The target is a DUF2147 domain-containing protein from Novosphingobium: MSLMGAAAATYAPASYAAGQSASEQAIGRWATPTKHGIVEIAPCGASICGRLVESDSIRANPAFADGKNKNPALRSRPLKGLTILQGFTRSTDGWEGGSIYNPEDGGTYKATITIADADTLKLKGCIVWPLCKTQTWKRLR

The starting design is a 70-residue minibinder: SIKKIISLLKEIKRNWPFGLLGDDDDDDDEELERLVRKLKKGNVDKFFKRVAEVMGPEYVIELKKLLKED

Structure prediction before any mutation:
């Protein structure tokens, strides 16, 4: 790109908030802090859905199965492309009241998505309130 | 004691295999203390059921034992 001066289109100001709400900023590809996971979040009706597109297990075997699923009929499905985030309601800071599926234990947990800034997403998952963990996901381009 | 109960609740959180998607970035002792007071009042069967479902019944057995001692 020879016209870095066209970076005058400097839309890249942190003012993405001026053109996008926090909830809209959830859309995109996000790196998880462990297992080299990549989750793709996209519009899904009036909500958003997140798909697991990469992880260490998927890199080792793209057909790696959802073997811990509590429903035996689903255990042979691949993890790659699996919807793991769904059922959210829009909130001021992101999305709330949804769920996350954890392939490591086959469990589904209540989840909240908070957009901390344009490149930072906080994912909170709970066994049962207040036994919760919060993860920091970083935006990928 | 209350300290033992809080320690066990922290162990439960630490051992929860939520690791595919990240790590725990804090512990809130005040929130855990409020939970312990709620557990001592009873009417918390849903809490114990969920912990047993996710983490196994052994944690619930130990939690109930420690709660009785207090």
């Amino acid at each position: 790109m020879s016209l870095m001066g066209a970076a005058a289109a400097t839309y890249a100001p942190a003012s993405y908030a001026a053109g996008q709400s926090a909830s809209e900023q959830a859309i995109g590809r996000w790196a998880t802090p462990t297992k080299h996971g990549i989750v793709e979040i996209a519009p899904c009706g009036a909500s958003i859905c997140g798909r697991l597109v990469e992880s260490d297990s998927i890199r080792a075997n793209p057909a790696f199965a959802d073997g811990k699923n509590k429903n035996p009929a689903l255990r042979s499905r691949p993890l790659k492309g699996l919807t793991i985030l769904q059922g959210f309601t829009r909130s001021t800071d992101g999305w709330e009241g949804g769920s996350i599926y954890n392939p490591e234990d086959g469990g589904t947990y209540k989840a909240t998505i908070t957009i901390a800034d344009a490149d930072t997403l906080k994912l909170k998952g709970c066994i049962v309130w207040p036994l919760c963990k919060t993860q920091t996901w970083k935006r990928l381009r | 004691s209350i300290k033992k109960i809080i320690s066990l609740l922290k162990e439960i959180k630490r051992n929860w295999p939520f690791g595919l998607l990240g790590d725990d970035d804090d512990d809130d002792d005040e929130e855990l203390e409020r939970l312990v007071r709620k557990l001592k009042k009873g009417n918390v069967d849903k809490f114990f059921k969920r912990v047993a479902e996710v983490m196994g019944p052994e944690y619930v057995i130990e939690l109930k034992k420690l709660l009785k001692e207090d």

The site consists mostly of target strands, spanning Ile100 to Tyr109 and Lys122 to Gln135, with a turn at Trp129 and Pro130. The binder's helices gather around Ile127 to Leu131, while its long loop lays Trp16 and Phe18 against the strands. All mutations are in the binder; residues numbered 100 or higher are the target's, and other target residues are marked as such. The structures and binding effects described here are computed predictions, not experimental findings.

The first step combines Leu9Tyr, Asp24Glu, Leu35Met and Val54Glu, and is predicted to bind far worse than the start. Tyr9 and Met35 keep their predecessors' partners, but Glu54 abandons Tyr109 and Ile127 for a salt bridge with the target's Lys70. Placing a charge by that nonpolar patch may be costly, though the other mutations could contribute.

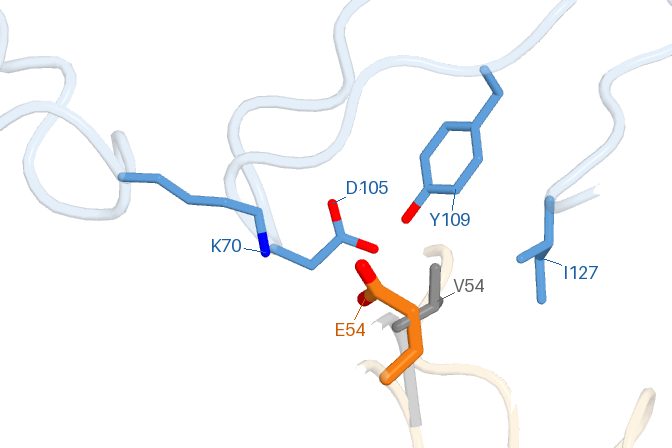
Val54Glu near the target's Lys70, Tyr109 and Ile127, with the old side chain in gray, the new in orange and target residues in blue. These views use one predicted model apiece and draw its polar contacts as dashes; the text counts only contacts that most of the models share.

Lys13Leu, in the first helix, outperforms the start in silico. Lysine lay against Leu131 and hydrogen-bonded to the Cys132 backbone. Leucine gives up that bond, nestles against both residues and keeps a backbone hydrogen bond to Lys133. A nonpolar side chain probably suits these greasy neighbors better. This becomes the best design so far.

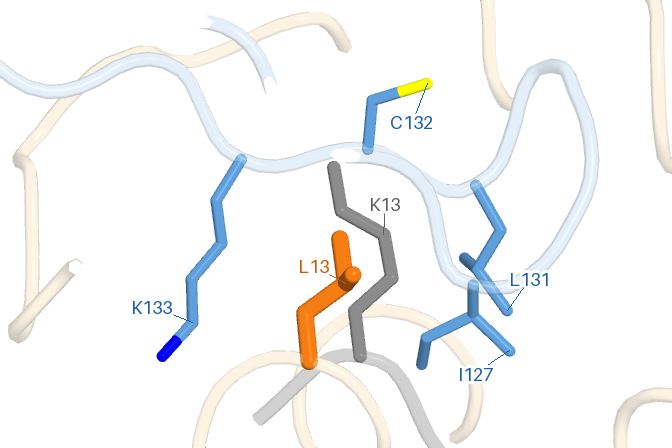
Lys13Leu with the target's Leu131, Cys132 and Lys133.

Glu31Gln leaves the prediction essentially unchanged and is not kept. Either side chain rests on Pro130 from the second helix, suggesting that the charge matters little here.

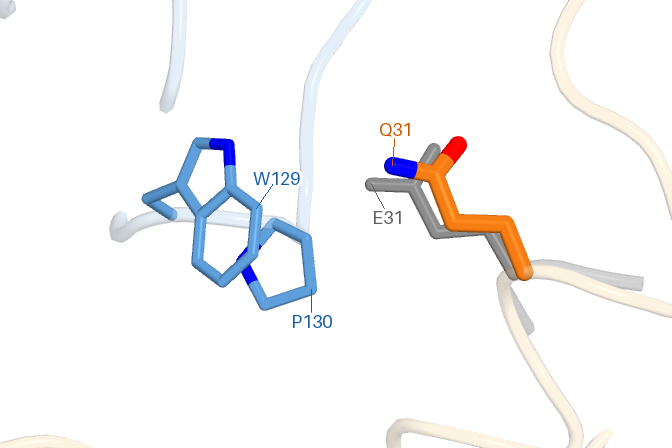
Glu31Gln beside the target's Trp129 and Pro130.

Together, Phe18Trp, Leu20Asn, Leu21Pro and Asp24Glu come out level with the best design so far and are set aside. Trp18 extends beyond Ile100 and Asn102 to Leu123, Gly125, Lys133 and Gln135, and Glu24 pairs with Lys122. However, binder residues 17, 19 and 22 lose backbone hydrogen bonds to the target, so gains and losses may cancel.

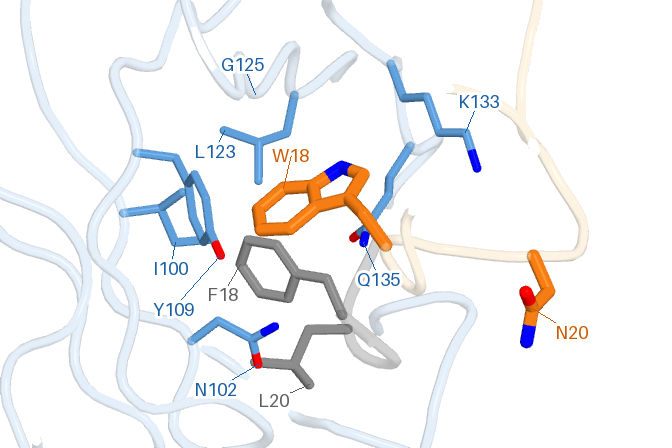
Phe18Trp and Leu20Asn, with target residues including Ile100, Leu123 and Gln135.

With Leu20Gly, Asp25Leu, Glu31Lys and Leu35Ala, the design comes out ahead in the prediction. Ala35 meets Trp129 as well as Pro130, and Lys38 also reaches Trp129, perhaps because a smaller residue lets the second helix settle closer. Lys31 leaves the interface, while Gly20 and Leu25 only graze it. No single mutation can be credited, and all four are carried forward.

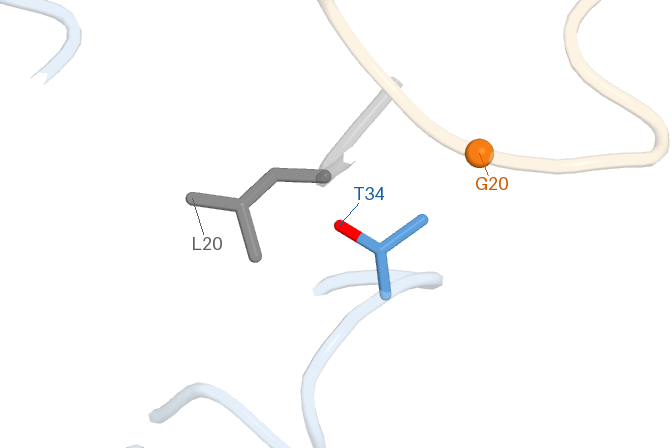
Leu20Gly near the target's Thr34, with the old binder superimposed on the new pose.

The step made of Trp16Phe, Asp24Glu, Asn43Gln and Val54Ala underperforms badly in silico. Trp16 hydrogen-bonded to Tyr109 and covered Gly125 and Cys126. Phenylalanine, lacking the indole NH and second ring, loses these interactions and shifts toward Leu131 and Cys132. Ala54 also lets go of Tyr109, while position 43 stays clear of the target. Weaker contact around Tyr109 is a plausible cause.

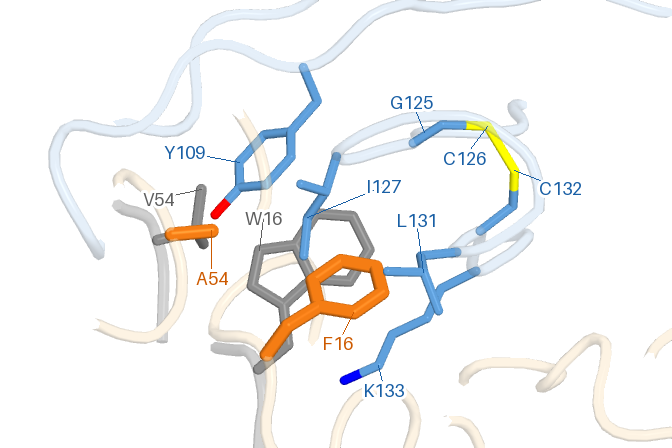
Trp16Phe and Val54Ala around the target's Tyr109, Gly125, Cys126 and Ile127.

Leu13Asp, Pro17Arg, Gly19Tyr and Asp24Gln make the design much less likely to bind, by the model. Asp13 gains a salt bridge to Lys133 but surrenders Leu131 and Cys132. Arg17 loses proline's contact with Asp105, and Tyr19 finds Asn102 and Pro103. The new contacts apparently cannot replace the nonpolar ones lost.

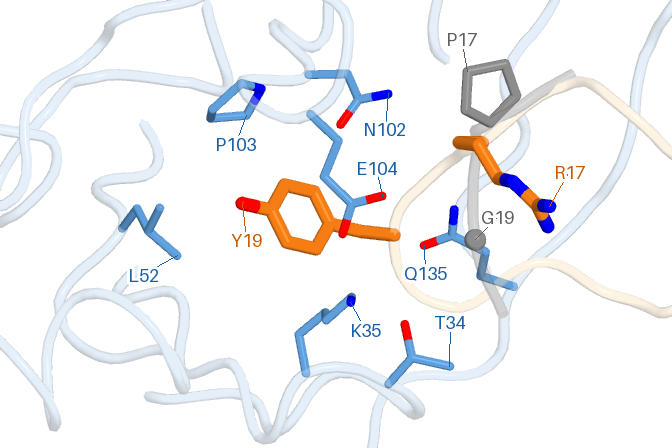
Gly19Tyr and Pro17Arg near the target's Asn102, Pro103 and Gln135.

Leu32Ala makes no real difference in the prediction and is dropped. This second-helix leucine only brushed Pro130, so alanine has little to lose by falling out of reach.

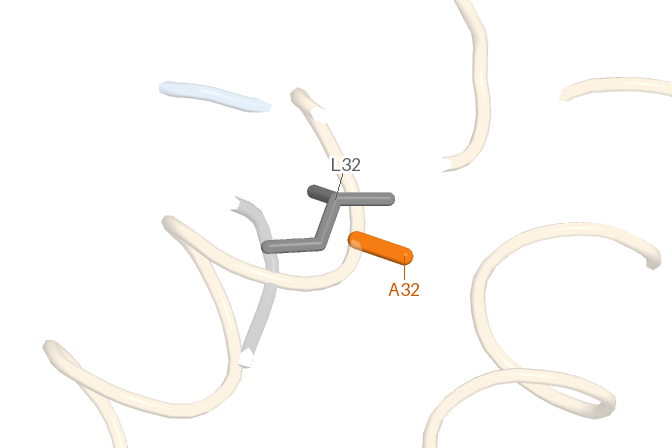
Leu32Ala, with the old binder superimposed on the new pose and no target residue close enough to draw.

Predicted binding holds steady with Lys3Gln, Asp24Glu and Glu58Asp, which are not adopted. Positions 3 and 58 lie off the interface. Glu24 hydrogen-bonds to Thr134, but through the two backbones, which needs no particular side chain.

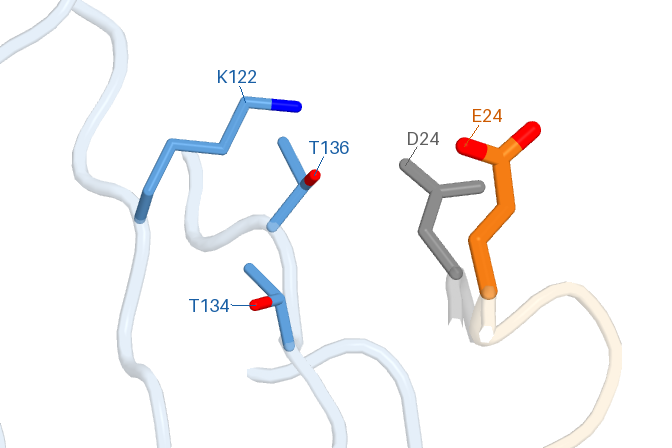
Asp24Glu with the target's Lys122, Thr134 and Thr136.

Asp24Glu alone is expected neither to help nor to hurt, so aspartate stays. The longer side chain forms a salt bridge with Lys122, alongside the backbone bond to Thr134. Exposed ion pairs often gain little, since both partners are already well solvated by water.

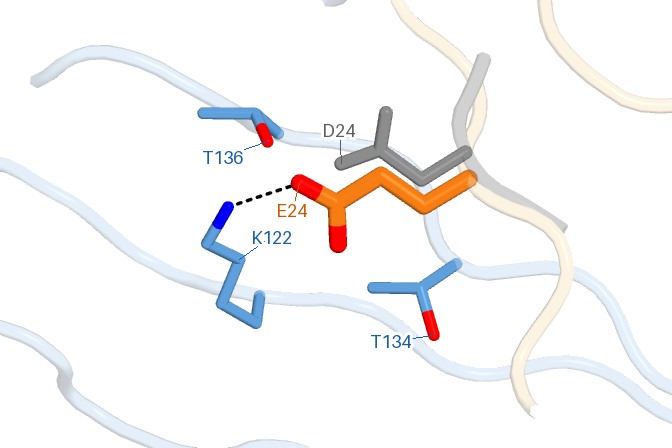
Asp24Glu near the target's Lys122 and Thr134.

Next come Arg14Met, Gly20Pro, Asp26Ser and Val51Glu, which fall far behind in the prediction. The model cannot place this binder reliably, so only the old contacts offer clues. Asp26 had a salt bridge to Lys124 and a hydrogen bond to Thr134, and Val51 bordered the nonpolar Val128 and Leu131. Removing the first charge, adding one at position 51 or stiffening the loop with proline could each be responsible.

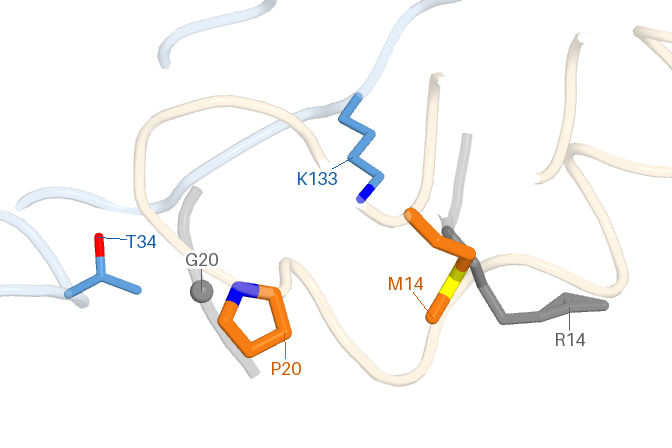
Gly20Pro and Arg14Met with the target's Thr34 and Lys133.

A variant carrying Leu13Lys, Phe18Tyr, Gly19Pro and Ala35Gly is predicted to bind much worse. Lys13 undoes the earlier favorable mutation. Tyr18 moves from the Ile100 and Leu123 pocket to Asn102 and Tyr109, possibly because its hydroxyl fits poorly or Pro19 reshapes the loop. Gly35 keeps only faint contact with Trp129 and Pro130.

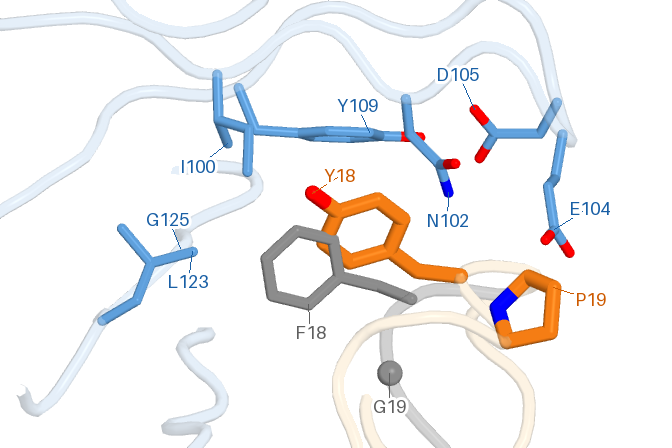
Phe18Tyr and Gly19Pro with the target's Ile100, Asn102, Tyr109 and Leu123.

Val54Ala by itself performs about the same in silico, and valine is retained. Alanine still reaches Tyr109 and Ile127 from the third helix, so a smaller nonpolar residue seems sufficient. This makes Trp16Phe the stronger suspect in the earlier step that contained both.

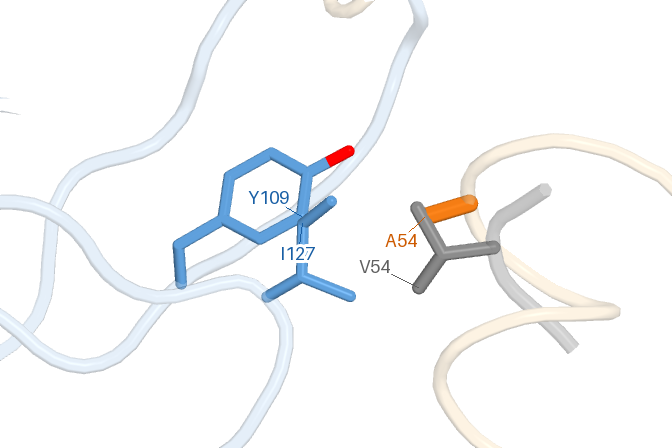
Val54Ala against the target's Tyr109 and Ile127.

The combination of Phe18Trp, Asp23Ala and Pro57Glu is more likely to bind, by the model. Trp18 keeps phenylalanine's contacts and adds Asn102 and Tyr109, Ala23 settles against Lys133, and Glu57 stays away from the target. The larger ring plausibly fills the pocket better, but it is never tested alone and was part of a neutral step earlier. All three enter the best design so far.

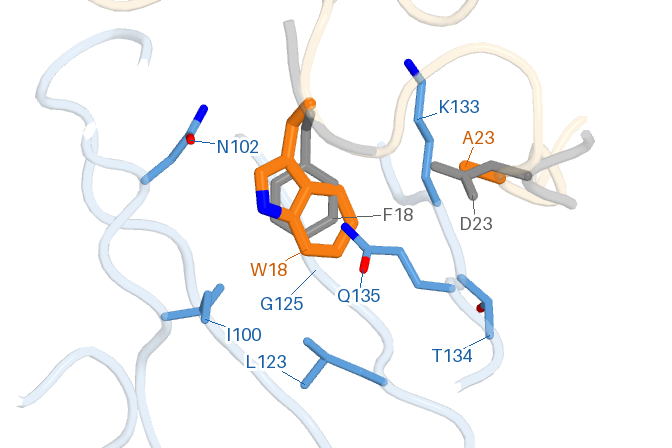
Phe18Trp and Asp23Ala with the target's Ile100, Asn102, Leu123 and Lys133.

Trp18Tyr, Gly19Ala, Leu25Phe and Leu32Gln are expected to hurt a great deal. Tyr18 loses Ile100, Asn102, Tyr109 and Leu123, again leaving the nonpolar pocket. Phe25 moves from Lys133 to Pro130, which Gln32 no longer touches. Ala19 gains a backbone hydrogen bond to Gln135, apparently too little to compensate.

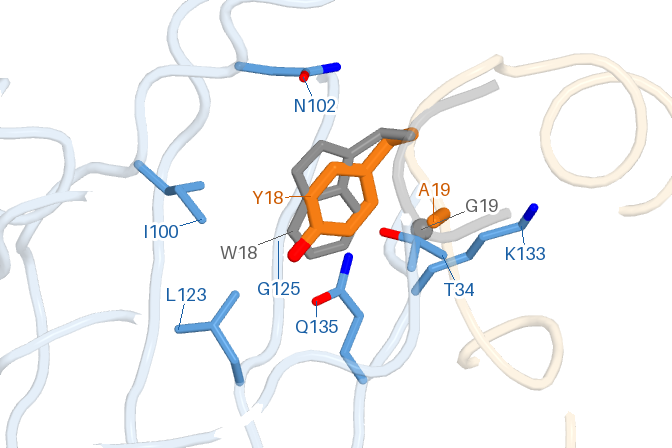
Trp18Tyr and Gly19Ala near the target's Ile100, Leu123 and Gln135.

Asp24Glu, tried on the updated design, ties with it in the prediction and is not taken up. Both residues make the same backbone hydrogen bond to Thr134.

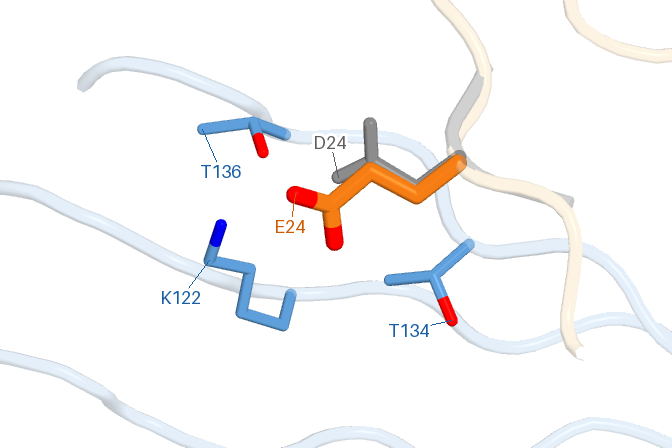
Asp24Glu beside the target's Thr134 and Lys122.

With Trp18Phe, Gly20Arg, Asp24Glu and Leu32Ala, the design underperforms in silico. Phe18 stays in the pocket but no longer reaches Asn102 or Tyr109. Arg20 finds no lasting partner, Ala32 loses Pro130, and Glu24 pairs with Lys124. Since the last two mutations were each neutral alone, suspicion falls on the smaller ring or the loss of a flexible glycine.

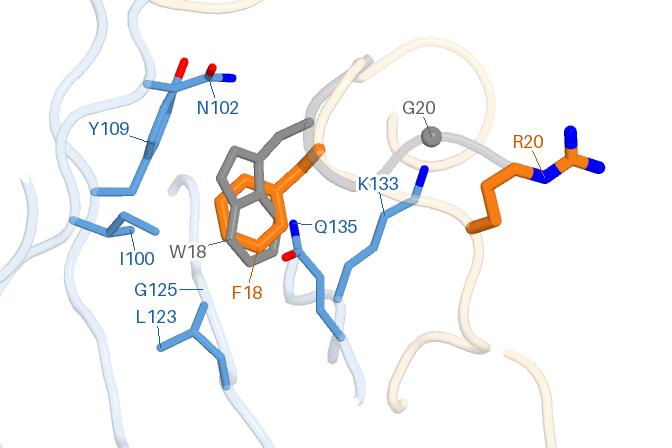
Trp18Phe and Gly20Arg, with target residues including Ile100, Asn102 and Tyr109.

The best design overall carries Lys13Leu, Phe18Trp, Leu20Gly, Asp23Ala, Asp25Leu, Glu31Lys, Leu35Ala and Pro57Glu. It is predicted to bind far better than the start, with a confidently modelled interface: SIKKIISLLKEILRNWPWGGLGADLDDDDEKLERAVRKLKKGNVDKFFKRVAEVMGEEYVIELKKLLKED

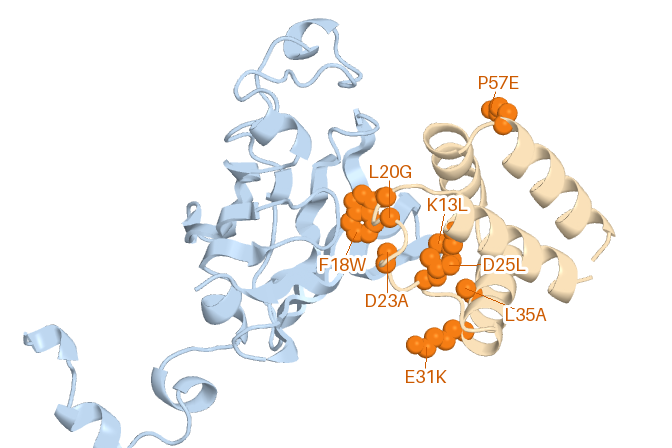
The final complex, with the target in pale blue, the binder in pale orange and side chains that differ from the start as orange spheres.

For this target, the predictions favor broad nonpolar coverage supported by backbone hydrogen bonds to Cys132, Lys133 and Thr134. The clearest preference is for leucine over lysine at binder position 13, against Leu131 and Cys132. Tryptophan appears to suit both position 16, where it hydrogen-bonds to Tyr109, and position 18, where it fills the pocket by Ile100 and Leu123. Small nonpolar residues fit at 35, against Trp129 and Pro130, and at 54, against Tyr109 and Ile127. Leu9, Phe47 and Met55 complete the nonpolar face, and Arg50 bonds to the target's backbone, though their individual contributions are untested.

The predictions argue against charges at positions 13, 51 and 54, phenylalanine at 16, tyrosine at 18 and replacing Gly19, although most of that evidence comes from combined mutations. An extra salt bridge from position 24 brings no predicted gain, and is no reason to give up nonpolar contact.